Shaping an antibody interface against a Roadblock/LAMTOR2 domain protein

The target is a Roadblock/LAMTOR2 domain-containing protein from Caballeronia, possibly represented here by a single domain. Its site comprises a helix bearing both acidic and basic side chains, together with a nearby strand and loop. The binder is an antibody Fv. All structures and effects on binding described here come from computation, and none has been measured.

Target sequence: MTINSEVASEPQESPPESLRTLAAHLERALDAGRNVVLMRRDAESFSVCLGNPENEDDKLKSLGTLTASTVNEILESTRAGANRLSVGDEEYRFFRSFTQIDNVGAVVFAPA

Starting Fv: VH: QVQLKESGPGLVQPSQTLSLTCTVSGFPHTNERVNWVRQATGRGLEWMGGVRNQRRASYNSALKSRLTITRDTSKSQVFLKMHSLQSEDTATYYCARLTYSEDYYLYEKFAWGQGTTVTVSS VL: DIQMTQSPASLSASLGETVTIECRASEDIGDDLAWYQQKPGKSPQLLIYNTDNLDTGVPSRFSGSGSGTQYSLKINSLQSEDVASYFCQHYYYRIWTFGGGTKLELK

In silico complex, binder last:
């Protein structure tokens, strides 16, 4: 007998797209043993990078850009310091901090 | 390069529990997420679930009630246990991972095991 | 949860033809889409990752395109070794979802 997923036992609320985006980058960071680094590009966008900013020999690797709106939503949904964030059925633990890289402000998400 | 190999029984009786092992070898520098995928003969691929190091597994909701995926970090092994087997669970079971190449020296972008065929038959 | 709808389910074509296989995601997957080729009795083999990047050793007659929710695999100048099943897959998130597959046969 096959257990049928049609049994409505689990709520199917999708996480906000901004948090799914953060989770996707955190998975990449976990694979690489690095951090997610957001750096403002202009008034409307941020660069997303992987790297370890505390290690001056580790070059940041660009993954693309995010809108400032998406980044603001991420910042509103997380806190400085230790975070324990549920995205779907996965829990992400990370430390959010602020630093400067070459005089550009950077928000760092370091997986725990 | 990373290699994955599945092992376990080829024949299991209905209502029993399937136990499979995925052994990961090669040069991973981190505990990457390993996934289980199955495919019944002539059918599509079905993601079952996956696990990273010390974190809880993620599961296909259709299978979650009878499926447990765990990892032994000391042996580079990932385990699948699935209870209450039925004939519909006859399939080839694969373990697999996808790693972003831009983040790794010499890593393959994707690795699948060869698969292990499990027949559920009385 | 993101659904993947792949079409057509089967396809017959002649040698030398160009064929196209489509894959639609139920929501934006950020170009995190892969294509696989699978021959009978074998593991799936990666063809394309990140929508349009050919895996090492894959012939240039394979190409991928798309963005957002709509993605395509194209095979130019079909050859006999291209007879196989083809699957799309998203990996935008830690959850994987595969398309239903396309079985490609020669006429």
């Amino acid at each position: 007998m096959t257990i049928n997923s049609e049994v409505a036992s689990e709520p199917q609320e999708s996480p906000p797209e901004s948090l799914r985006t953060l989770a996707a980058h955190l998975e990449r960071a976990l694979d690489a043993g690095r951090n997610v680094v957001l750096m403002r590009r202009d008034a409307e966008s941020f660069s997303v990078c992987l790297g370890n900013p505390e290690n001056e020999d580790d070059k940041l690797k660009s993954l693309g850009t995010l809108t400032a709106s998406t980044v603001n939503e991420i910042l509103e949904s997380t806190r400085a310091g230790a975070n324990r964030l549920s995205v779907g059925d996965e829990e992400y633990r990370f430390f959010r901090s602020f630093t400067q890289i070459d005089n550009v402000g950077a928000v760092v998400f370091a997986p725990a | 390069q990373v290699q994955l190999k599945e092992s376990g029984p080829g024949l299991v009786q209905p209502s029993q529990t399937l136990s499979l092992t995925c052994t990961v070898s090669g040069f991973p520098h981190t505990n990457e997420r390993v996934n289980w995928v199955r495919q019944a003969t002539g059918r599509g691929l079905e993601w079952m679930g996956g696990v990273r190091n010390q974190r809880r597994a993620s599961y296909n909701s259709a299978l979650k009630s009878r499926l447990t995926i765990t990892r032994d970090t000391s042996k580079s092994q990932v385990f699948l246990k699935m209870h209450s087997l039925q004939s519909e669970d006859t399939a080839t079971y694969y373990c697999a991972r996808l790693t972003y190449s831009e983040d790794y020296y010499l890593y393959e972008k994707f690795a699948w095991g060869q698969g292990t065929t499990v027949t559920v038959s009385s | 949860d993101i659904q993947m709808t792949q079409s057509p389910a089967s396809l017959s074509a002649s040698l030398g033809e160009t064929v196209t296989i489509e894959c639609r995601a139920s929501e934006d997957i950020g170009d995190d889409l892969a294509w696989y080729q699978q021959k009978p009795g074998k593991s799936p083999q990666l063809l394309i990752y990140n929508t349009d990047n050919l895996d090492t050793g894959v012939p240039s007659r394979f190409s991928g395109s798309g963005s957002g929710t709509q993605y395509s695999l194209k095979i130019n100048s079909l050859q006999s070794e291209d007879v196989a099943s083809y699957f799309c897959q998203h990996y935008y998130y830690r959850i994987w979802t595969f398309g239903g597959g396309t079985k490609l046969e020669l006429k």

Binder residues carry H: for the heavy chain or L: for the light chain, and target residues have no prefix. Numbering is sequential along each chain. Every round modifies the template, meaning the best design so far.

In the starting model, H:R33 forms salt bridges with E27 and E90, and H:R52 with E27 and D31. In the light chain, L:E27 pairs with R20 and L:D32 with R28.

Round 1 introduces H:R52K + H:R55D + H:R56Y + L:R94M: a probable large impairment of binding. Previously H:R52 bridges E27 and D31, H:R55 and L:R94 hydrogen-bond to the backbone of E91 and V87 respectively, and H:R56 grazes D89 to E91. The variant cannot be placed reliably, so its contacts are unknown. Removing four arginines beside an acidic surface, while adding an aspartate, plausibly spoils the charge match.

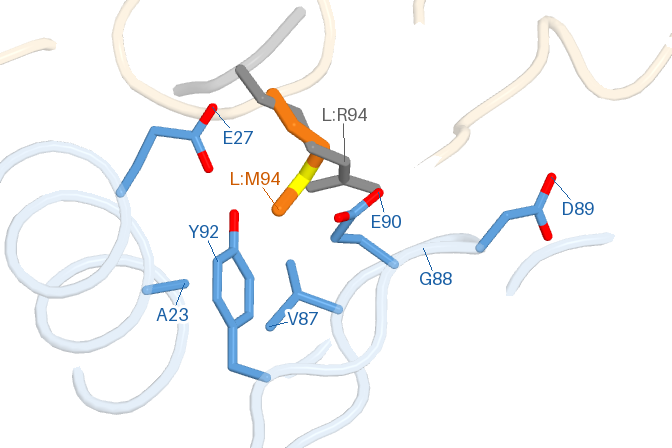
L:R94M is shown near E27, V87 and E90, with the old side chain gray, the new one orange and target residues blue. These views use one predicted model apiece and draw its polar contacts as dashes; some don't hold up in repeat predictions, and the text doesn't count them.

In round 2, H:R56K + H:Y100F is predicted to improve binding. H:Y100 rests against R28 and hydrogen-bonds to it; phenylalanine gives up that bond but lies against R28, D31, A32 and L50. H:K56 stays marginal, while H:Y107 gains contact with R28 and a hydrogen bond to D31. Losing the hydroxyl may let the ring settle more broadly, although neither replacement is tested alone. This design becomes the template.

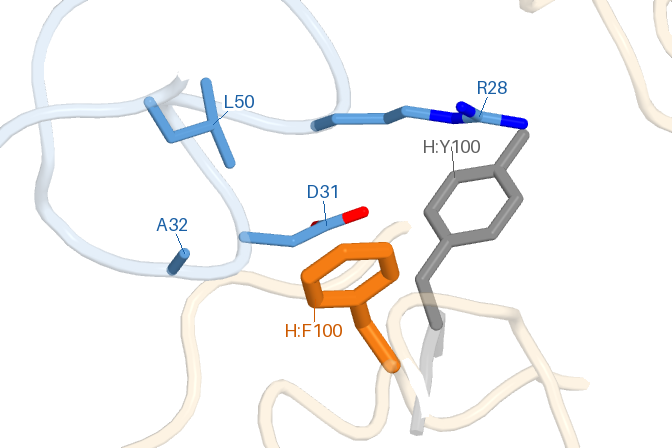
H:Y100F is shown with target residues R28, D31, A32 and L50.

In terms of modelled binding, round 3, H:Y107K + L:E27Q, is neither a gain nor a loss, and the template stays. H:K107 loses the tyrosine's contacts with R28 and D31. L:Q27 trades a salt bridge to R20 for a hydrogen bond and removes a negative charge near E17, while L:Y92 recovers a hydrogen bond to T21. These gains and losses may cancel.

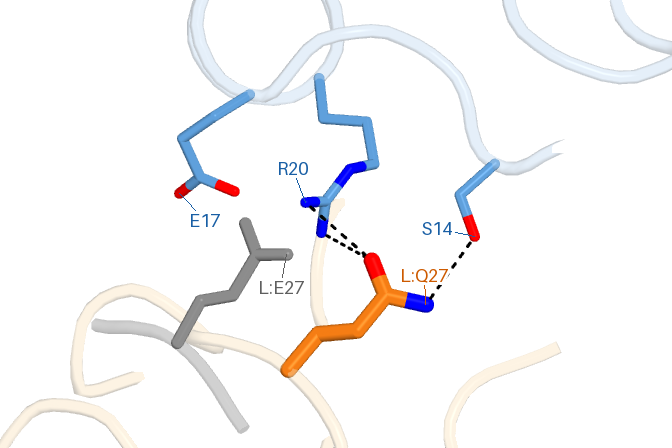
L:E27Q is shown with target residues S14, E17 and R20.

Round 4 brings L:E27R + L:R94N: a probable wash, which is not carried forward. L:R27 still touches R20, but as a like charge. L:N94 lacks the arginine's salt bridges to D89 and E90, yet keeps the hydrogen bond to the V87 backbone and adds one to Y92. A neutral polar residue thus seems tolerable here, at least in this combination.

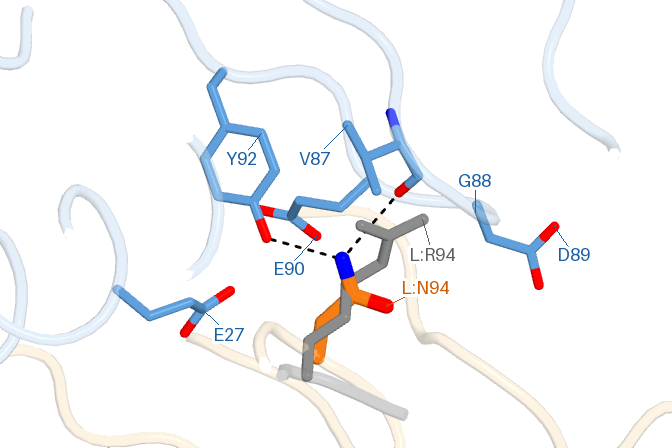
L:R94N is shown with target residues V87, D89, E90 and Y92.

When introduced in round 5, H:Y59N + H:Y105Q impairs predicted binding and is dropped. H:Y59 only brushes D89, whereas H:Y105 lies against L50, K61 and L63, and neither new residue holds a stable contact. H:Y107 also loses its contact with R28 and its bond to D31. An aromatic ring suits leucines and the aliphatic stem of lysine, so its removal may loosen this part of the loop.

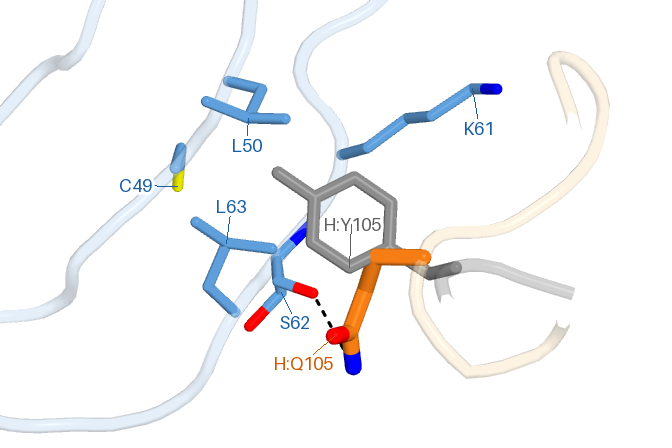
H:Y105Q is shown with target residues L50, K61 and L63.

Round 6, H:Y105G + H:Y107K + L:D28G + L:R94K, is computed to bind about as well as the template, which is retained. Both tyrosines' contacts disappear, but the L:G28 backbone bonds to R20, H:L106 reaches K61, and L:K94 preserves a salt bridge to E90. The new contacts may compensate, and H:Y105 appears dispensable in this setting.

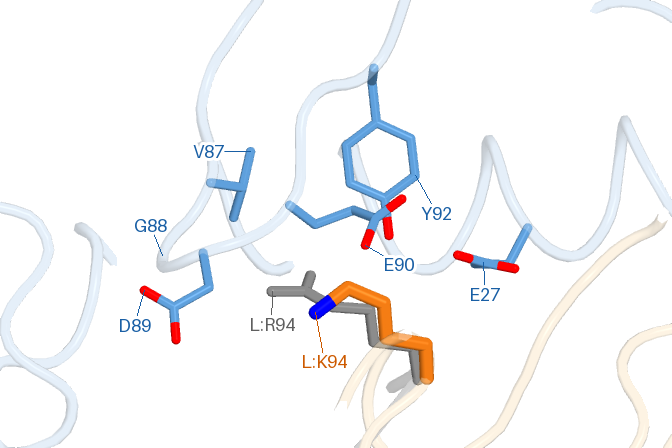
L:R94K is shown with target residues E27, D89 and E90.

Round 7 introduces L:G30E + L:Y93L: a probable improvement in binding. Where glycine has no lasting contact, L:E30 touches and hydrogen-bonds to T21, despite the nearby negative charge of E17. L:L93 covers A23 and A24 in place of the tyrosine's R20, A23 and V87, and a compact aliphatic group plausibly suits these small alanines. The binder shifts, pairing H:E108 with R28 and L:R94 with D31, while H:Y105 leaves L50 and K61. Both replacements enter the template.

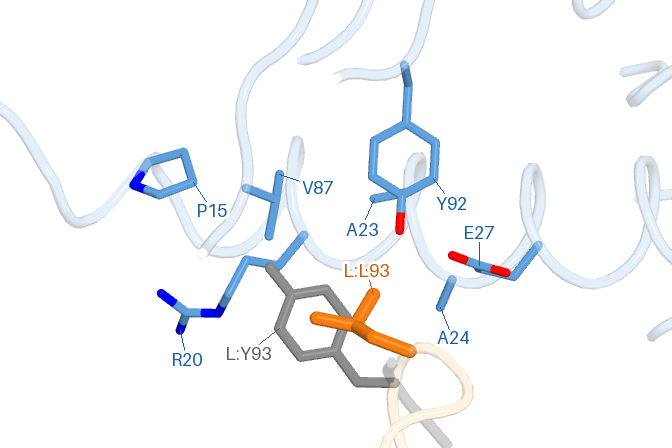
L:Y93L is shown with target residues R20, A23, A24 and V87.

In round 8, H:Q54R + L:D32M is expected to impair binding severely and is discarded. Neither residue at H:54 engages the target steadily. L:M32 lies against A24 and R28 but forfeits the aspartate's salt bridge to R28. The H:E108 bridge to R28 also goes, as does the H:R52 bond to the E27 backbone. Depriving R28 of these partners may be costly in this pose, although the added arginine could also contribute.

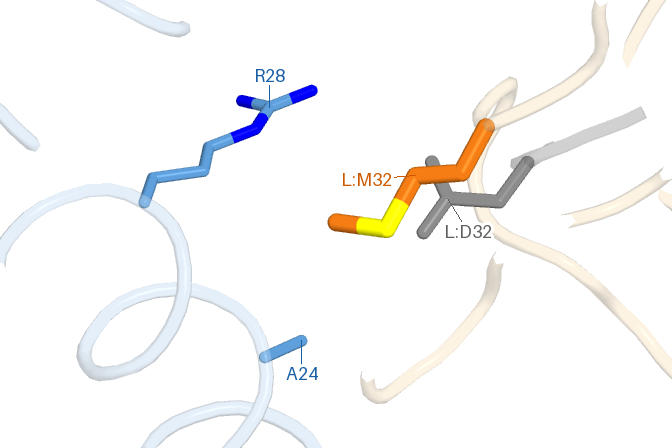
L:D32M is shown with target residues A24 and R28.

For predicted binding, round 9, H:E32S + H:Y104D + H:L106H + L:R94H, is a step backward from the template. H:S32 retains little of the glutamate's contact with D31, H:D104 loses a faint touch on K61, and H:H106 meets S62 where leucine meets R28. L:H94 leaves E27 and the D31 salt bridge for V87, E90 and a hydrogen bond to Y92. A weaker hold on the helix is a possible cause.

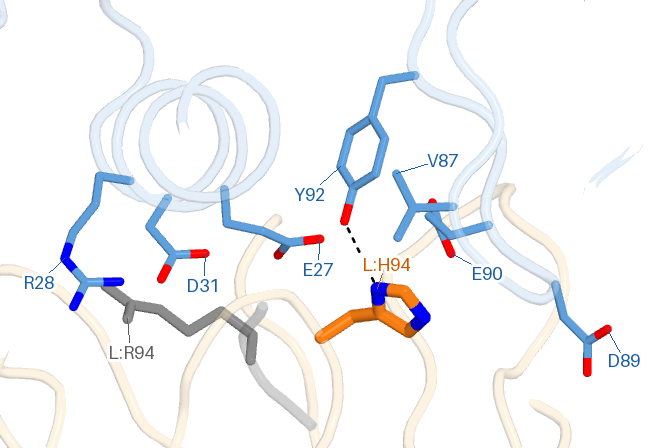
L:R94H is shown with target residues E27, D31, V87, E90 and Y92.

Round 10 brings H:R55I + H:Y104Q: a probable large impairment, leaving the template unchanged. Position H:55 exchanges a glancing contact with L30 for one with E90, and H:Q104 no longer brushes K61. Elsewhere H:E102 gains a salt bridge to R34, while hydrogen bonds from H:R52 to the E27 backbone and from H:S58 to E90 are lost. The replaced residues' own contacts do not explain so large a decline.

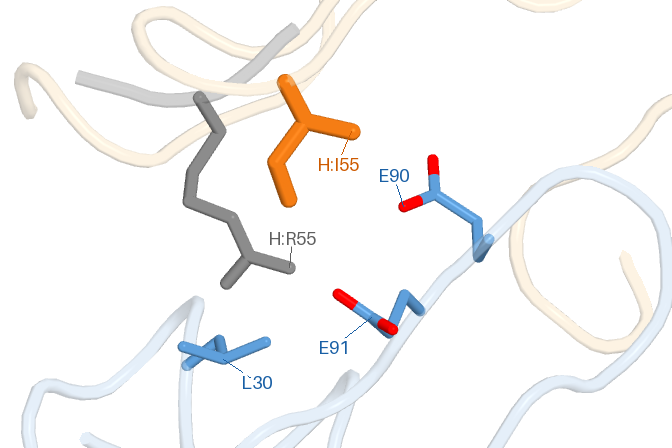
H:R55I is shown with target residues L30, E90 and E91.

When introduced in round 11, H:R55K + H:S58G weakens modelled binding and is set aside. Lysine keeps the charge and skims L30 and A112, but glycine cannot supply the serine's hydrogen bond to E90. The binder moves, bringing H:E102 against A32 and R34 while breaking the H:E108 bridge to R28 and the H:R52 bond to the E27 backbone. Conserving charge at H:55 is evidently not enough to preserve the arrangement when the serine also goes.

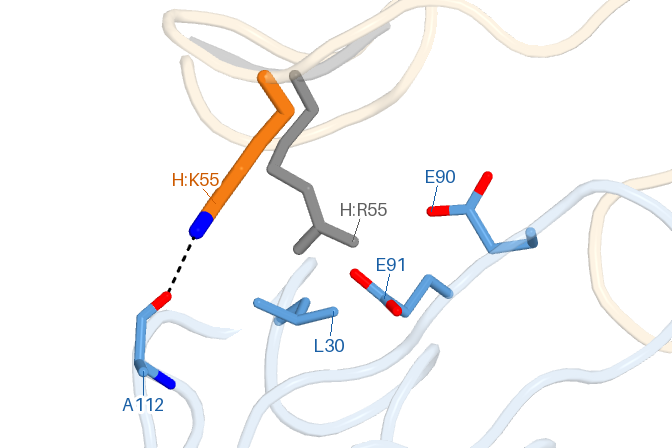
H:R55K is shown with target residues L30, E90 and A112.

Round 12, H:E32G + H:R52N + H:F100H + L:R94K, is a long step backward in computed binding. In the template, H:E32 touches D31, H:R52 bridges E27 and D31, H:F100 rests on R28, and L:R94 pairs with D31. No dependable pose emerges for the variant. Losing the reach and charge of H:R52 is a reasonable suspect, since the unplaced variant of round 1 also replaces it, but neither round isolates it.

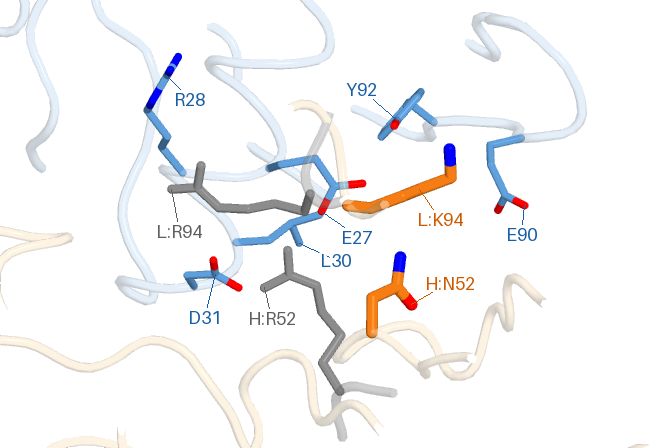
L:R94K and H:R52N are shown with target residues E27, L30, D31 and E90.

Round 13 introduces H:N53P + L:D31N + L:D32M + L:D55H: a probable improvement, and the new template. Of these positions, only L:32 contacts the target steadily, exchanging its R28 salt bridge for methionine packing across A24, H25 and R28. The pose changes, bringing H:R33 and H:T99 against D31. H:R33 also approaches the like charge of R28 and gives up its bridges to E27 and E90. Because L:D32M also appears in the poorly faring round 8, its value seems to depend on context. Proline may reshape its loop, and removing three aspartates may suit an acidic target, but these contributions cannot be separated.

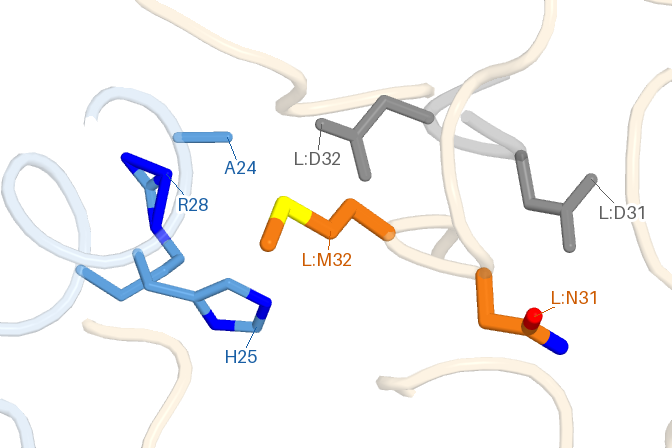
L:D32M and L:D31N are shown with target residues A24, H25 and R28.

In round 14, H:D103Q + L:W96R is predicted to impair binding greatly and is not kept. H:Q103 replaces a salt bridge to R34 with a hydrogen bond to the K59 backbone. L:R96 forms a salt bridge to D31 where tryptophan only grazes R28 and D31. The new pair apparently cannot offset the other changes, perhaps because R34 is a useful anchor or because the tryptophan supports the binder's own structure.

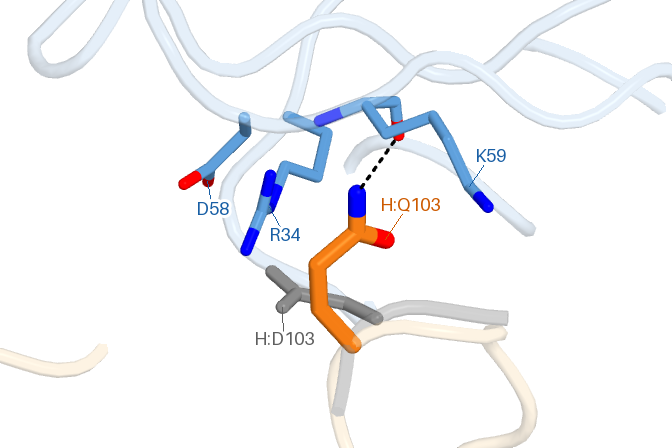
H:D103Q is shown with target residues R34, D58 and K59.

In expected binding, round 15, H:S101D + H:E102D + L:R94H + L:W96Y, falls behind the template. H:D101 remains peripheral, and the shorter H:D102 loses K61. L:H94 gives up salt bridges to E27 and E90, although it touches V87 and E90 and bonds to Y92. L:Y96 adds a hydrogen bond to R28. The new bonds may be worth less than the lost charge pairs and packing.

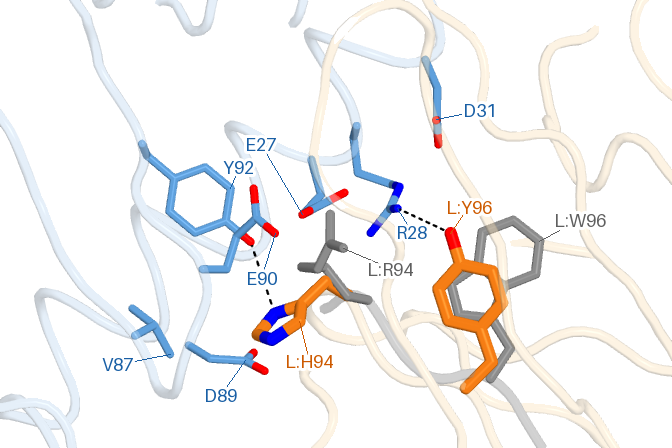
L:R94H and L:W96Y are shown with target residues E27, R28, E90 and Y92.

Round 16 brings H:Y105F + L:N50M: a probable impairment, so the template stands. H:F105 lies against D57, whereas the tyrosine lightly touches R34. L:M50 stays beside L63 but lacks the asparagine's hydrogen bond to its backbone. Both replacements remove polar groups, which may suit poorly a surface offering a carboxylate and exposed backbone.

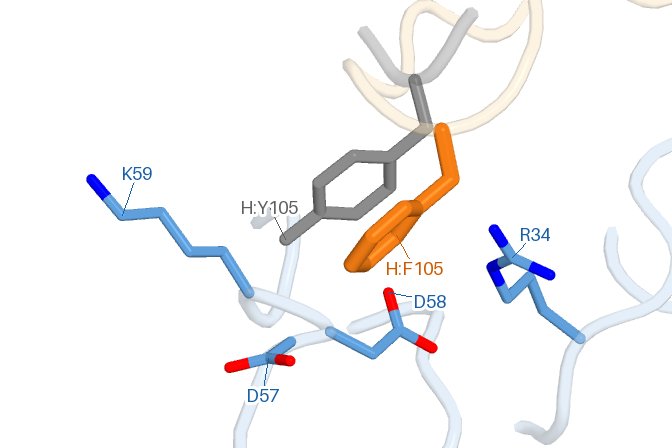
H:Y105F is shown with target residues R34, D57, D58 and K59.

When introduced in round 17, H:N31P + H:F100W + H:Y107V + L:L93F sharply impairs predicted binding and is rejected. H:P31 remains marginal, and H:107 has no stable contact before or after. H:W100 expands from faint contacts onto D31, A32 and L50, while L:F93 keeps A23 but leaves A24 for E27, V87 and Y92. Meanwhile H:T99 loses A32 and H:E102 loses K61, suggesting that the larger rings disturb the fit of other residues.

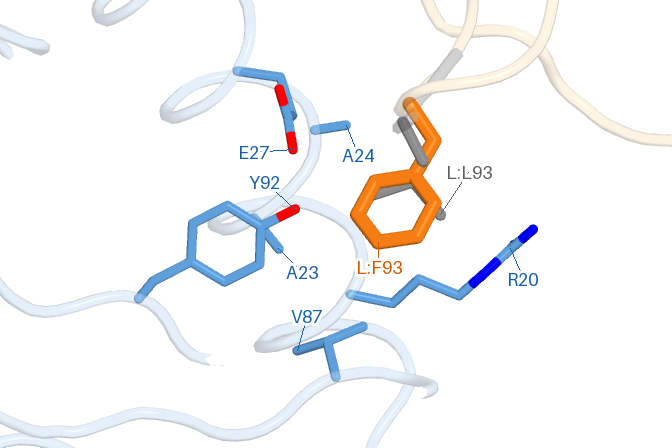
L:L93F is shown with target residues A23, A24, E27, V87 and Y92.

The best design overall is that of round 13, which is predicted to bind far better than the start and has a confidently modelled interface. It carries H:N53P + H:R56K + H:Y100F + L:G30E + L:D31N + L:D32M + L:D55H + L:Y93L.

Final Fv: VH: QVQLKESGPGLVQPSQTLSLTCTVSGFPHTNERVNWVRQATGRGLEWMGGVRPQRKASYNSALKSRLTITRDTSKSQVFLKMHSLQSEDTATYYCARLTFSEDYYLYEKFAWGQGTTVTVSS VL: DIQMTQSPASLSASLGETVTIECRASEDIENMLAWYQQKPGKSPQLLIYNTDNLHTGVPSRFSGSGSGTQYSLKINSLQSEDVASYFCQHYYLRIWTFGGGTKLELK

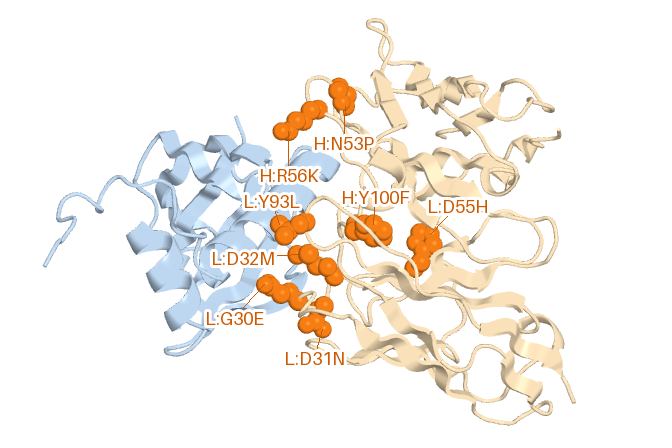
The whole final complex is shown with the target pale blue, the binder pale orange and side chains differing from the start as orange spheres.

The predictions favor a binder that matches the target's charges locally. Basic residues face the acidic patch: H:R52 at E27 and D31, H:R33 at D31, L:R94 at E27 and E90, and H:K56 at E90. Acidic residues serve elsewhere, with L:E27 at R20, H:D103 at R34 and L:E30 hydrogen-bonding to T21. The helix surface around A23, A24 and H25 takes moderately sized nonpolar side chains, leucine at L:93 and, in a suitable context, methionine at L:32. L:Y91 holds R28, L:N50 bonds to the L63 backbone, and the favored design has phenylalanine at H:100.

The predictions disfavor combinations that replace H:R52 or H:R55, put histidine at L:94, remove the polar contacts of H:D103 or L:N50, or enlarge H:100 and L:93 together. Since every round changes several residues, these preferences are inferences about combinations. Across them, added contact appears to help only when the pose as a whole stays well matched to the helix and its surrounding charges.